The target is a bacterial iron-sulfur cluster assembly protein.

Target sequence: MAAGKPVPAPLDIAESLKSVFDPEIPTNVYDLGLIYDINVASSGDVVVLMTLTAPNCPAAGILPDDVAKTAAGVPGTARVGVILTFDVPWDKEMMSEIADVELGLTI

Starting minibinder sequence: SPPSYYTGLNKVKPDPKEKKKIKELIDEVEKKDLSEKEAKKIFEEVSKIRPVSLIIYGDEPFPIKFVLKNIKKYLLN

The predicted pose of the binder on its target:
Amino acid sequence: MAAGKPVPAPLDIAESLKSVFDPEIPTNVYDLGLIYDINVASSGDVVVLMTLTAPNCPAAGILPDDVAKTAAGVPGTARVGVILTFDVPWDKEMMSEIADVELGLTI
Amino acid sequence: SPPSYYTGLNKVKPDPKEKKKIKELIDEVEKKDLSEKEAKKIFEEVSKIRPVSLIIYGDEPFPIKFVLKNIKKYLLN
């Protein structure tokens, strides 16, 4: 238990990331498929593995910091690190069904 | 503006030779119980093979060994 609160579940972190939005695509980073993995240690330390829609995306200097900050606000979280990778590169097929509807990609 | 040809070049997963090298590097950290400073050097070597970036929230050092464990899990599975 970190700081007298239970260590968060990866799903608690994932839910918090639904408040973080890609600046170009009006969909949160979780439903957009940018979050590849979330790991929470027994210490409350959190690693979020993520990508961007493209390696040279203007969000590269902003979005990982926003993800890290948001995850750090989840009760029971200790330290937060975000691993940014493009291996495997993001593909629009990684989006959730909800994100497809919101973007008008499905008729 | 999205690079029209970038995704084709960067969609290739690590080949078996790259995976083996990355595994050897990360396993050395665990096997020899390396310090965080030494683990940081290993992270830099891994990133030269398959580039990754680490973004840390706050002022406190983040455990690089935890980062490497997650990279191993993700890239080698």
């Amino acid at each position: 238990m970190a700081a007298g609160k239970p260590v968060p579940a990866p799903l608690d972190i994932a839910e918090s990331l639904k408040s973080v939005f890609d600046p170009e695509i009006p969909t949160n980073v979780y439903d957009l498929g940018l979050i590849y993995d979330i790991n929470v240690a027994s210490s409350g330390d959190v690693v979020v593995l993520m990508t961007l829609t493209a390696p040279n995306c203007p969000a590269a200097g902003i979005l990982p910091d926003d993800v890290a900050k948001t995850a750090a606000g989840v009760p029971g979280t200790a330290r937060v690190g975000v691993i940014l990778t493009f291996d495997v590169p993001w593909d629009k097929e990684m989006m959730s069904e909800i994100a497809d509807v919101e973007l008008g990609l499905t008729i | 503006s999205p690079p029209s040809y970038y995704t084709g070049l960067n969609k290739v997963k690590p080949d078996p030779k790259e995976k083996k090298k990355i595994k050897e590097l990360i396993d050395e950290v665990e096997k020899k119980d390396l310090s965080e400073k030494e683990a940081k050097k290993i992270f830099e070597e891994v990133s030269k093979i398959r580039p990754v970036s680490l973004i840390i929230y706050g002022d406190e050092p983040f455990p690089i060994k935890f980062v490497l464990k997650n990279i191993k899990k993700y890239l080698l599975n």

All structures and outcomes here were computed, and none was checked by experiment.

## Variant 1

Predicted affinity decreased when the binder received p.Val52Thr, p.Ile71Val and p.Lys73Gly. Lys73, in its third helix, had formed a salt bridge with target Asp37 and a hydrogen bond with Asn39, which glycine could not replace. Loop residue 52 stopped packing against target Ile83, while Val71 still only grazed it, and the binder shifted. The starting design remained the parent.

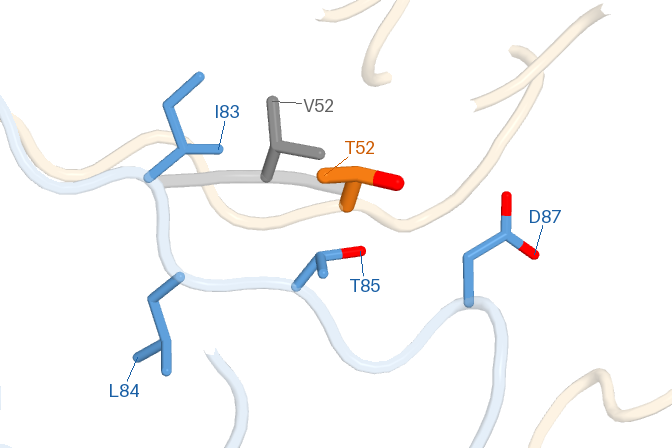
Binder p.Val52Thr near target Ile83, Leu84, Thr85 and Asp87, with the old side chain gray, the new one orange and target residues blue. Dashes in these pictures mark polar contacts in a single prediction; the text counts only contacts that most of the models share.

## Variant 2

The combination of p.Pro14Asp, p.Ile56Phe and p.Pro61Glu was disfavored by the calculation. On the binder's strand, Phe56 reached target Gly81, while Leu54 moved from Gly81 to Ile83. Glu61 kept the backbone hydrogen bond to target Arg79, and position 14 still had no stable contact. These changes offered no clear explanation.

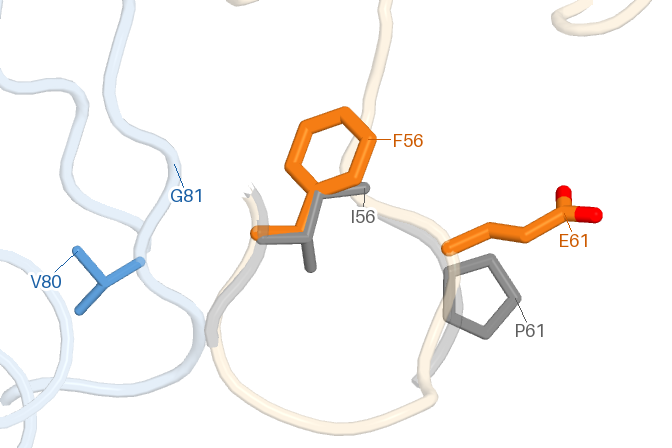
Binder p.Ile56Phe and p.Pro61Glu beside target Val80 and Gly81.

## Variant 3

With p.Ser1Asn, p.Pro63Leu, p.Phe66His and p.Tyr74Pro, computed binding went down sharply, and no reliable complex emerged. In the parent, binder Pro63 had rested on target Arg79, Phe66 on the strands around Ala41 and Val47, and Tyr74 on Tyr36 and Leu49. Histidine is more polar than phenylalanine and proline disrupts helices, so either could have contributed.

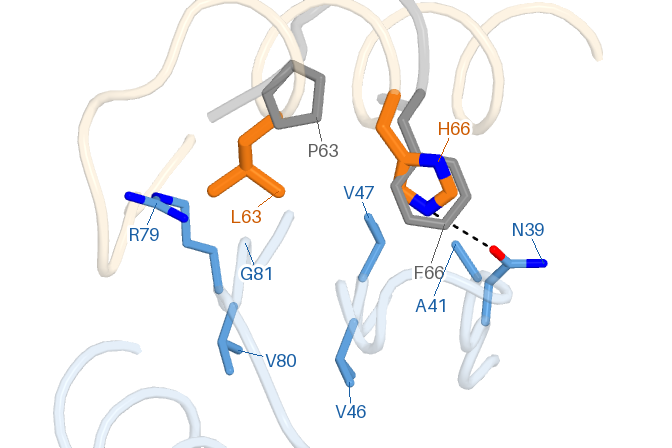
Binder p.Phe66His and p.Pro63Leu with target Asn39, Ala41, Val47 and Arg79.

## Variant 4

A large predicted loss followed p.Pro3Ala, p.Phe62His and p.Leu75Phe, leaving the binder's placement uncertain. Its Pro3 and Leu75 had made little or no contact, whereas loop residue Phe62 had covered target Asp45, Val47 and Arg79 through Gly81. Putting a polar ring on that patch was the likeliest cause.

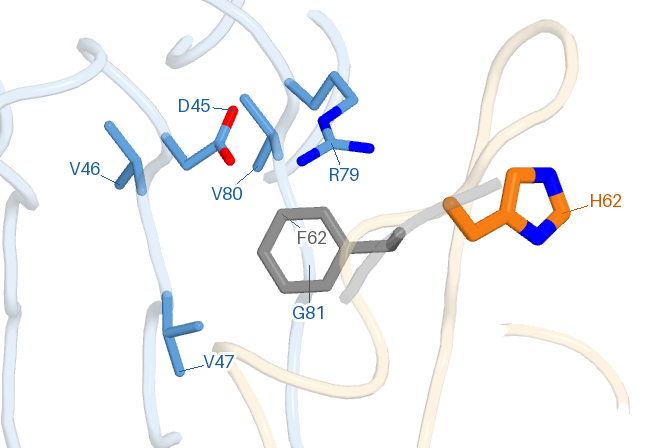
Binder p.Phe62His near target Asp45, Val47 and Arg79 through Gly81.

## Variant 5

Together, p.Arg50Lys, p.Ile55Thr, p.Glu60Pro and p.Tyr74Phe were predicted to be very harmful, with no dependable binding arrangement. Binder Ile55 had packed against target Pro64 and Asp65, where threonine offers less nonpolar surface. Phenylalanine lacks the hydroxyl with which Tyr74 had bonded to the target's Val88 backbone. Binder Arg50 had also paired with target Asp87, so several explanations remained open.

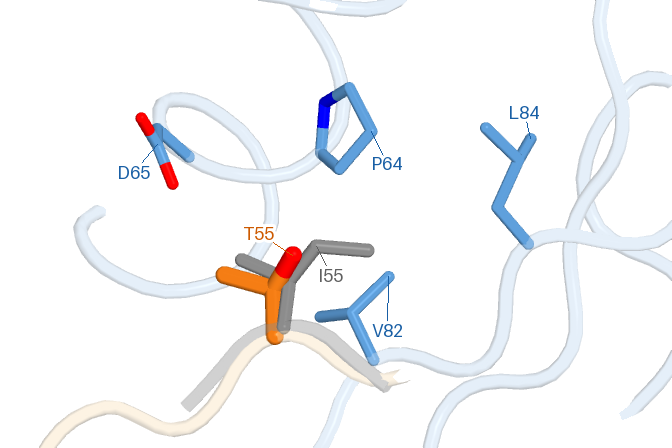
Binder p.Ile55Thr with target Pro64, Asp65, Val82 and Leu84.

## Variant 6

Predicted affinity increased greatly with p.Gly8Lys, p.Val12Ser and p.Pro14Ile. None of these positions in the binder's N-terminal loop had held a stable contact. Now, with the binder repositioned, Lys8 formed a salt bridge with target Glu97 and Ile14 packed against Asp87, though Ser12 remained unengaged. Recruiting this loop plausibly enlarged the interface. All three mutations were carried into the new parent.

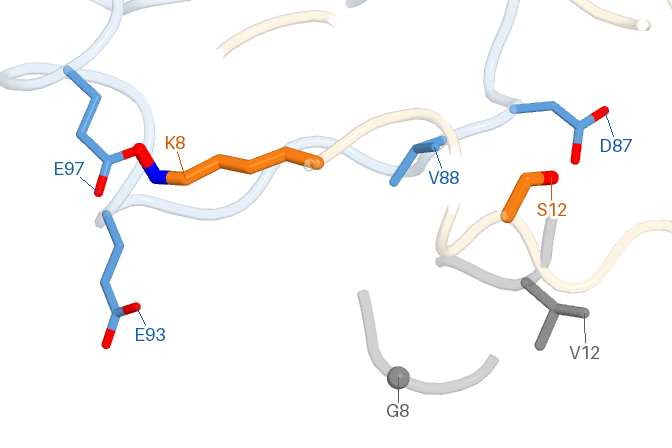
Binder p.Gly8Lys and p.Val12Ser with target Asp87, Val88, Glu93 and Glu97, the old binder overlaid on the new pose.

## Variant 7

Computed binding went down steeply with p.Lys8Phe, p.Ile14Lys and p.Phe66Asp. The binder lost its salt bridge to target Glu97 and the packing of residue 14 against Asp87. Its Asp66 also put a negative charge near target Asp45, probably trading a broad aromatic contact for repulsion.

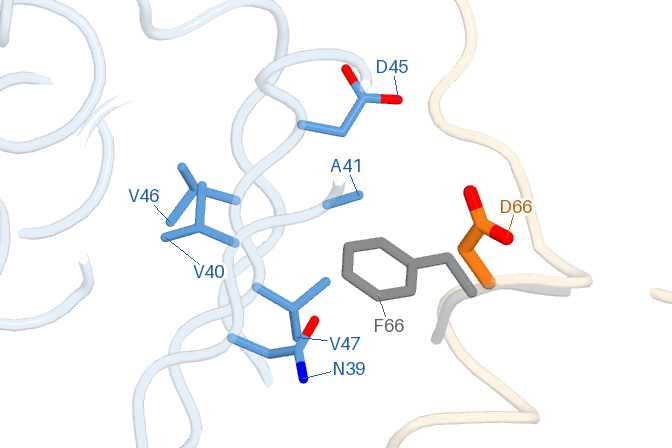
Binder p.Phe66Asp near target Asn39 through Ala41 and Asp45 through Val47.

## Variant 8

The mutations p.Tyr6Lys, p.Leu9Gly, p.Asn10Pro and p.Arg50Phe produced a predicted gain. The binder shifted, its Gly9 formed a backbone hydrogen bond with target Tyr36, and its Pro10 nestled against Tyr36, Val88 and Met94. Glycine's flexibility and proline's rigid ring may have helped seat the loop.

Binder Tyr6's hydrogen bond to target Asp37 and Arg50's salt bridge to Asp87 disappeared, but binder Ser12 and the Lys13 backbone now bonded to Asp87. This variant became the parent, retaining all four mutations.

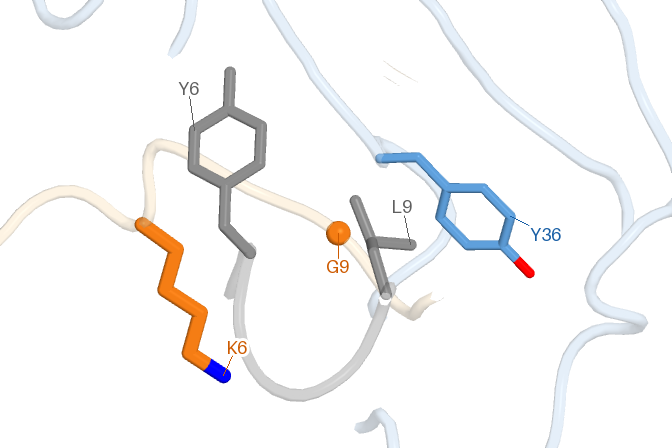
Binder p.Tyr6Lys and p.Leu9Gly near target Tyr36, the old binder overlaid on the new pose.

## Variant 9

The calculation strongly disfavored p.Ser12Lys, p.Ser53Trp, p.Pro61Asp and p.Tyr74Val. Binder Lys12 gained a salt bridge to target Asp87, and Trp53 reached Phe86. However, Val74 touched only target Leu49, giving up tyrosine's packing on Tyr36 and its hydrogen bonds to the Asp87 and Val88 backbone. Binder Lys13 also released Asp87. These losses apparently outweighed the additions.

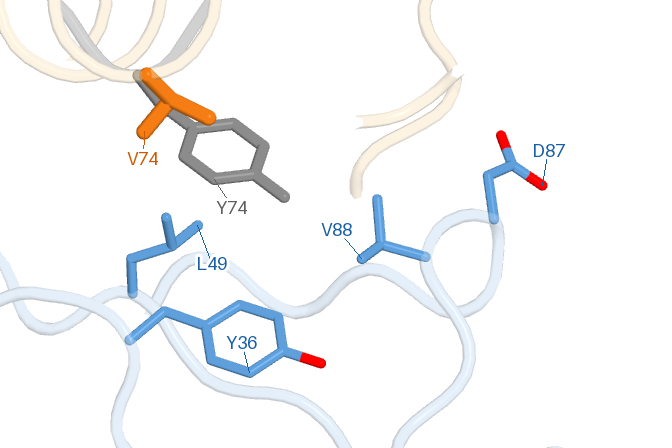
Binder p.Tyr74Val with target Tyr36, Leu49, Asp87 and Val88.

## Variant 10

Introducing p.Pro10Leu, p.Lys13Tyr and p.Val52Lys brought a large predicted loss. Binder Leu10 left target Tyr36 and Met94, Tyr13 lacked the backbone bond to Asp87, and Lys52 abandoned the nonpolar Ile83. Binder Ile55 replaced Ser53 as the backbone partner of target Leu84, suggesting that the paired strands had slipped.

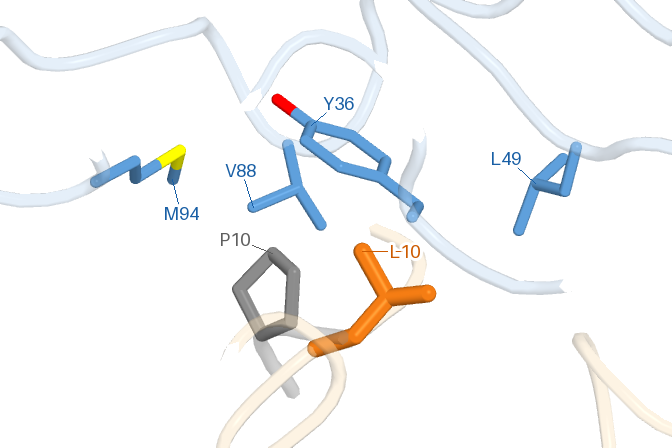
Binder p.Pro10Leu near target Tyr36, Leu49, Val88 and Met94.

## Variant 11

With p.Tyr5His, p.Phe50Asp, p.Phe62Met and p.Val67Thr, predicted affinity decreased markedly. Binder Tyr5 had lain against target Leu11, Ala14 and Tyr30, but His5 held no lasting contact, and Met62 merely brushed Val80 and Gly81. The binder moved and lost backbone bonds to target Val80 and Val82. The two aromatic rings may have been holding it in place.

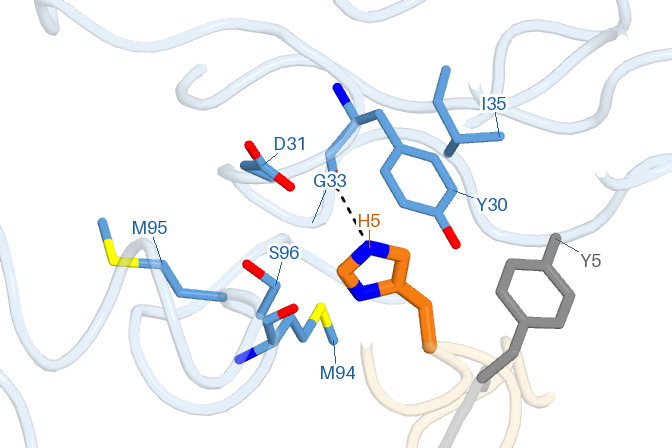
Binder p.Tyr5His with target Tyr30, Asp31, Ile35 and Met94, the old binder overlaid on the new pose.

## Variant 12

The set p.Lys8Arg, p.Pro61Glu and p.Pro63Arg was predicted to be very harmful. Binder Arg63 formed a salt bridge with target Asp45, but brought its positive charge close to Arg79, against which proline had packed. Repulsion or a loop loosened by losing prolines could explain the result. Binder residue 8 only skimmed target Tyr36, as it already had in the parent.

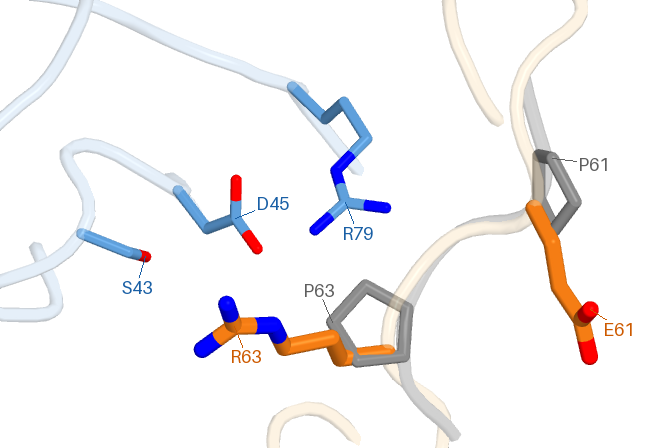
Binder p.Pro63Arg and p.Pro61Glu beside target Ser43, Asp45 and Arg79.

## Variant 13

Computed binding went down substantially after p.Tyr5Phe, p.Tyr57Arg and p.Phe66Ile. Binder Phe5 kept tyrosine's contacts and added target Pro10 and Ile38. In contrast, Ile66 retained only target Asp45 from phenylalanine's wide footprint, and loop residue Arg57 lost Ala72. Hydrophobicity alone seemed insufficient at position 66.

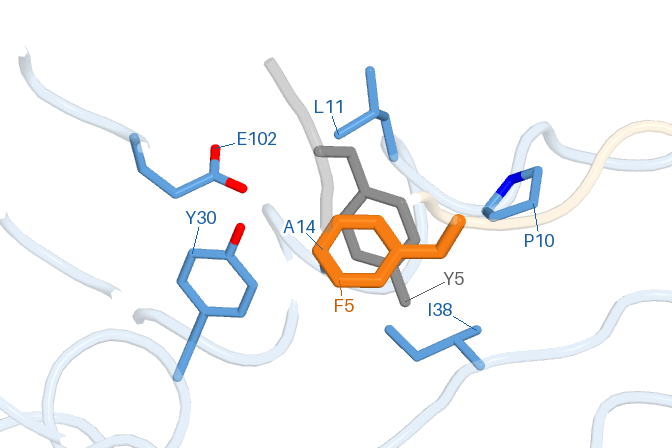
Binder p.Tyr5Phe with target Pro10, Leu11, Ala14, Tyr30 and Ile38, the old binder overlaid on the new pose.

## Variant 14

Combining p.Ile55Leu, p.Glu60Lys, p.Phe62Gln and p.Ile71Leu was heavily disfavored by the calculation. Binder Leu55 preserved isoleucine's contacts, Lys60 added a backbone bond to target Arg79, and Leu71 packed against Ile83. The polar Gln62, however, left the patch around target Val47 and Gly81, again suggesting a need for phenylalanine there.

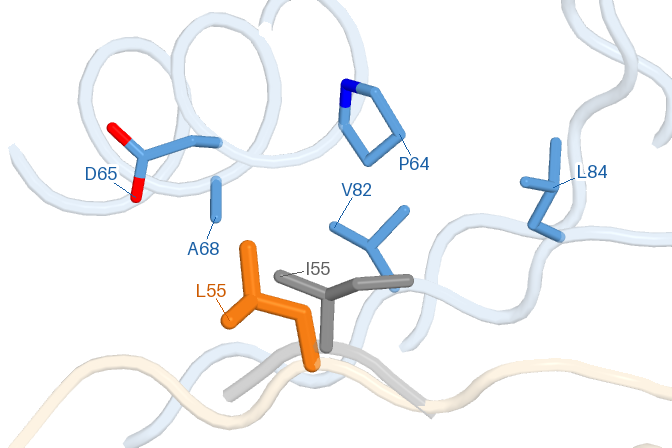
Binder p.Ile55Leu with target Pro64, Asp65, Ala68, Val82 and Leu84.

## Variant 15

A large predicted loss accompanied p.Lys8Ile, p.Pro51Val and p.Lys73His. Binder Ile8 found target Ile98, and residue 51 stayed peripheral. His73 hydrogen-bonded to target Asp37 but lost the salt bridge and the link to Asn39. As with glycine earlier, lysine's reach and charge were probably missed.

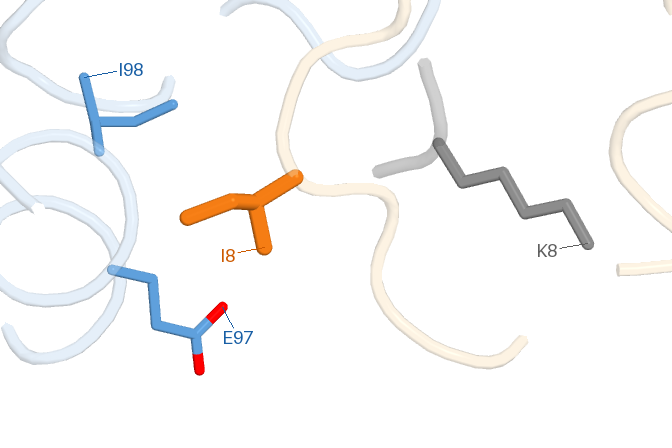
Binder p.Lys8Ile near target Glu97 and Ile98, the old binder overlaid on the new pose.

## Variant 16

Predicted affinity decreased sharply with p.Lys13Arg, p.Leu54Ile and p.Tyr57Arg. Binder Arg13 kept lysine's contacts, and Ile54 packed against target Ile83. Arg57 again lost target Ala72, and this time also the backbone bond to Val80. A flexible cation may fit poorly on this helix face beside target Lys69.

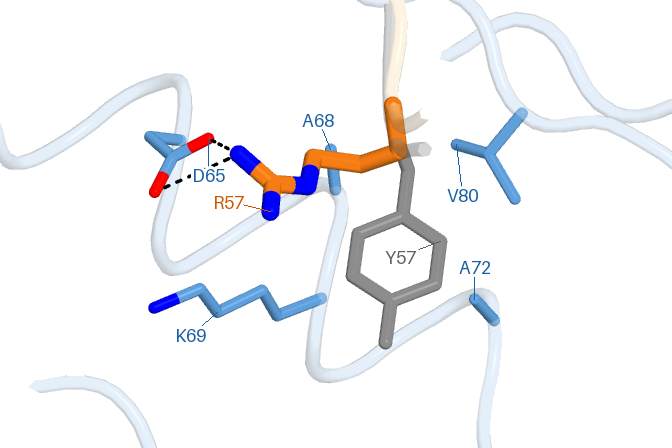
Binder p.Tyr57Arg with target Ala68, Lys69, Ala72 and Val80.

## What the predictions favored

The best design was variant 8, a large predicted gain over the start. It carried p.Tyr6Lys, p.Gly8Lys, p.Leu9Gly, p.Asn10Pro, p.Val12Ser, p.Pro14Ile and p.Arg50Phe.

Final sequence: SPPSYKTKGPKSKIDPKEKKKIKELIDEVEKKDLSEKEAKKIFEEVSKIFPVSLIIYGDEPFPIKFVLKNIKKYLLN

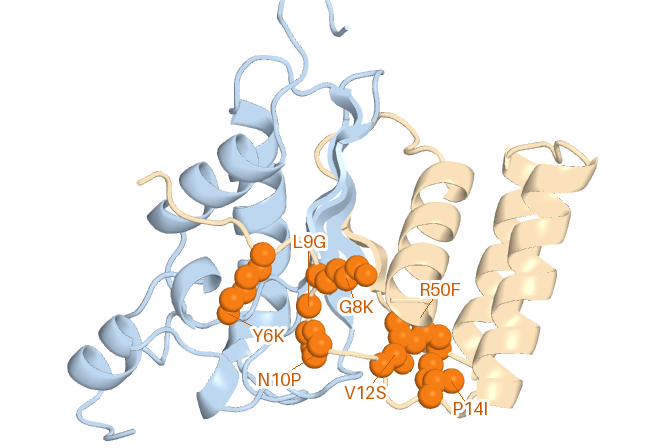
The final complex, with the target pale blue, the binder pale orange and side chains differing from the start as orange spheres.

Because mutations always came in groups, preferences at single positions are inferences. The predictions favored backbone pairing of binder Ser53, Ile55 and Tyr57 with target Leu84, Val82 and Val80. Around this they favored aromatic side chains: Tyr57 on the target's Ala68–Ala72 helix face, Phe62 and Phe66 over the strands around Val47, and Tyr74 against Tyr36 and Leu49, its hydroxyl reaching the backbone at Asp87 and Val88. Binder Lys73 supplied a long, positive side chain for target Asp37 and Asn39.

The calculation also favored an engaged N-terminal loop, with binder Tyr5 on target Leu11, Ala14 and Tyr30, Gly9 and Pro10 against Tyr36, and Ser12 and Lys13 bonding to Asp87. Changes to avoid were nonaromatic or more polar replacements for the aromatic anchors, polar residues at binder position 52, and like charges beside target Asp45 or Arg79, even when a new salt bridge came with them.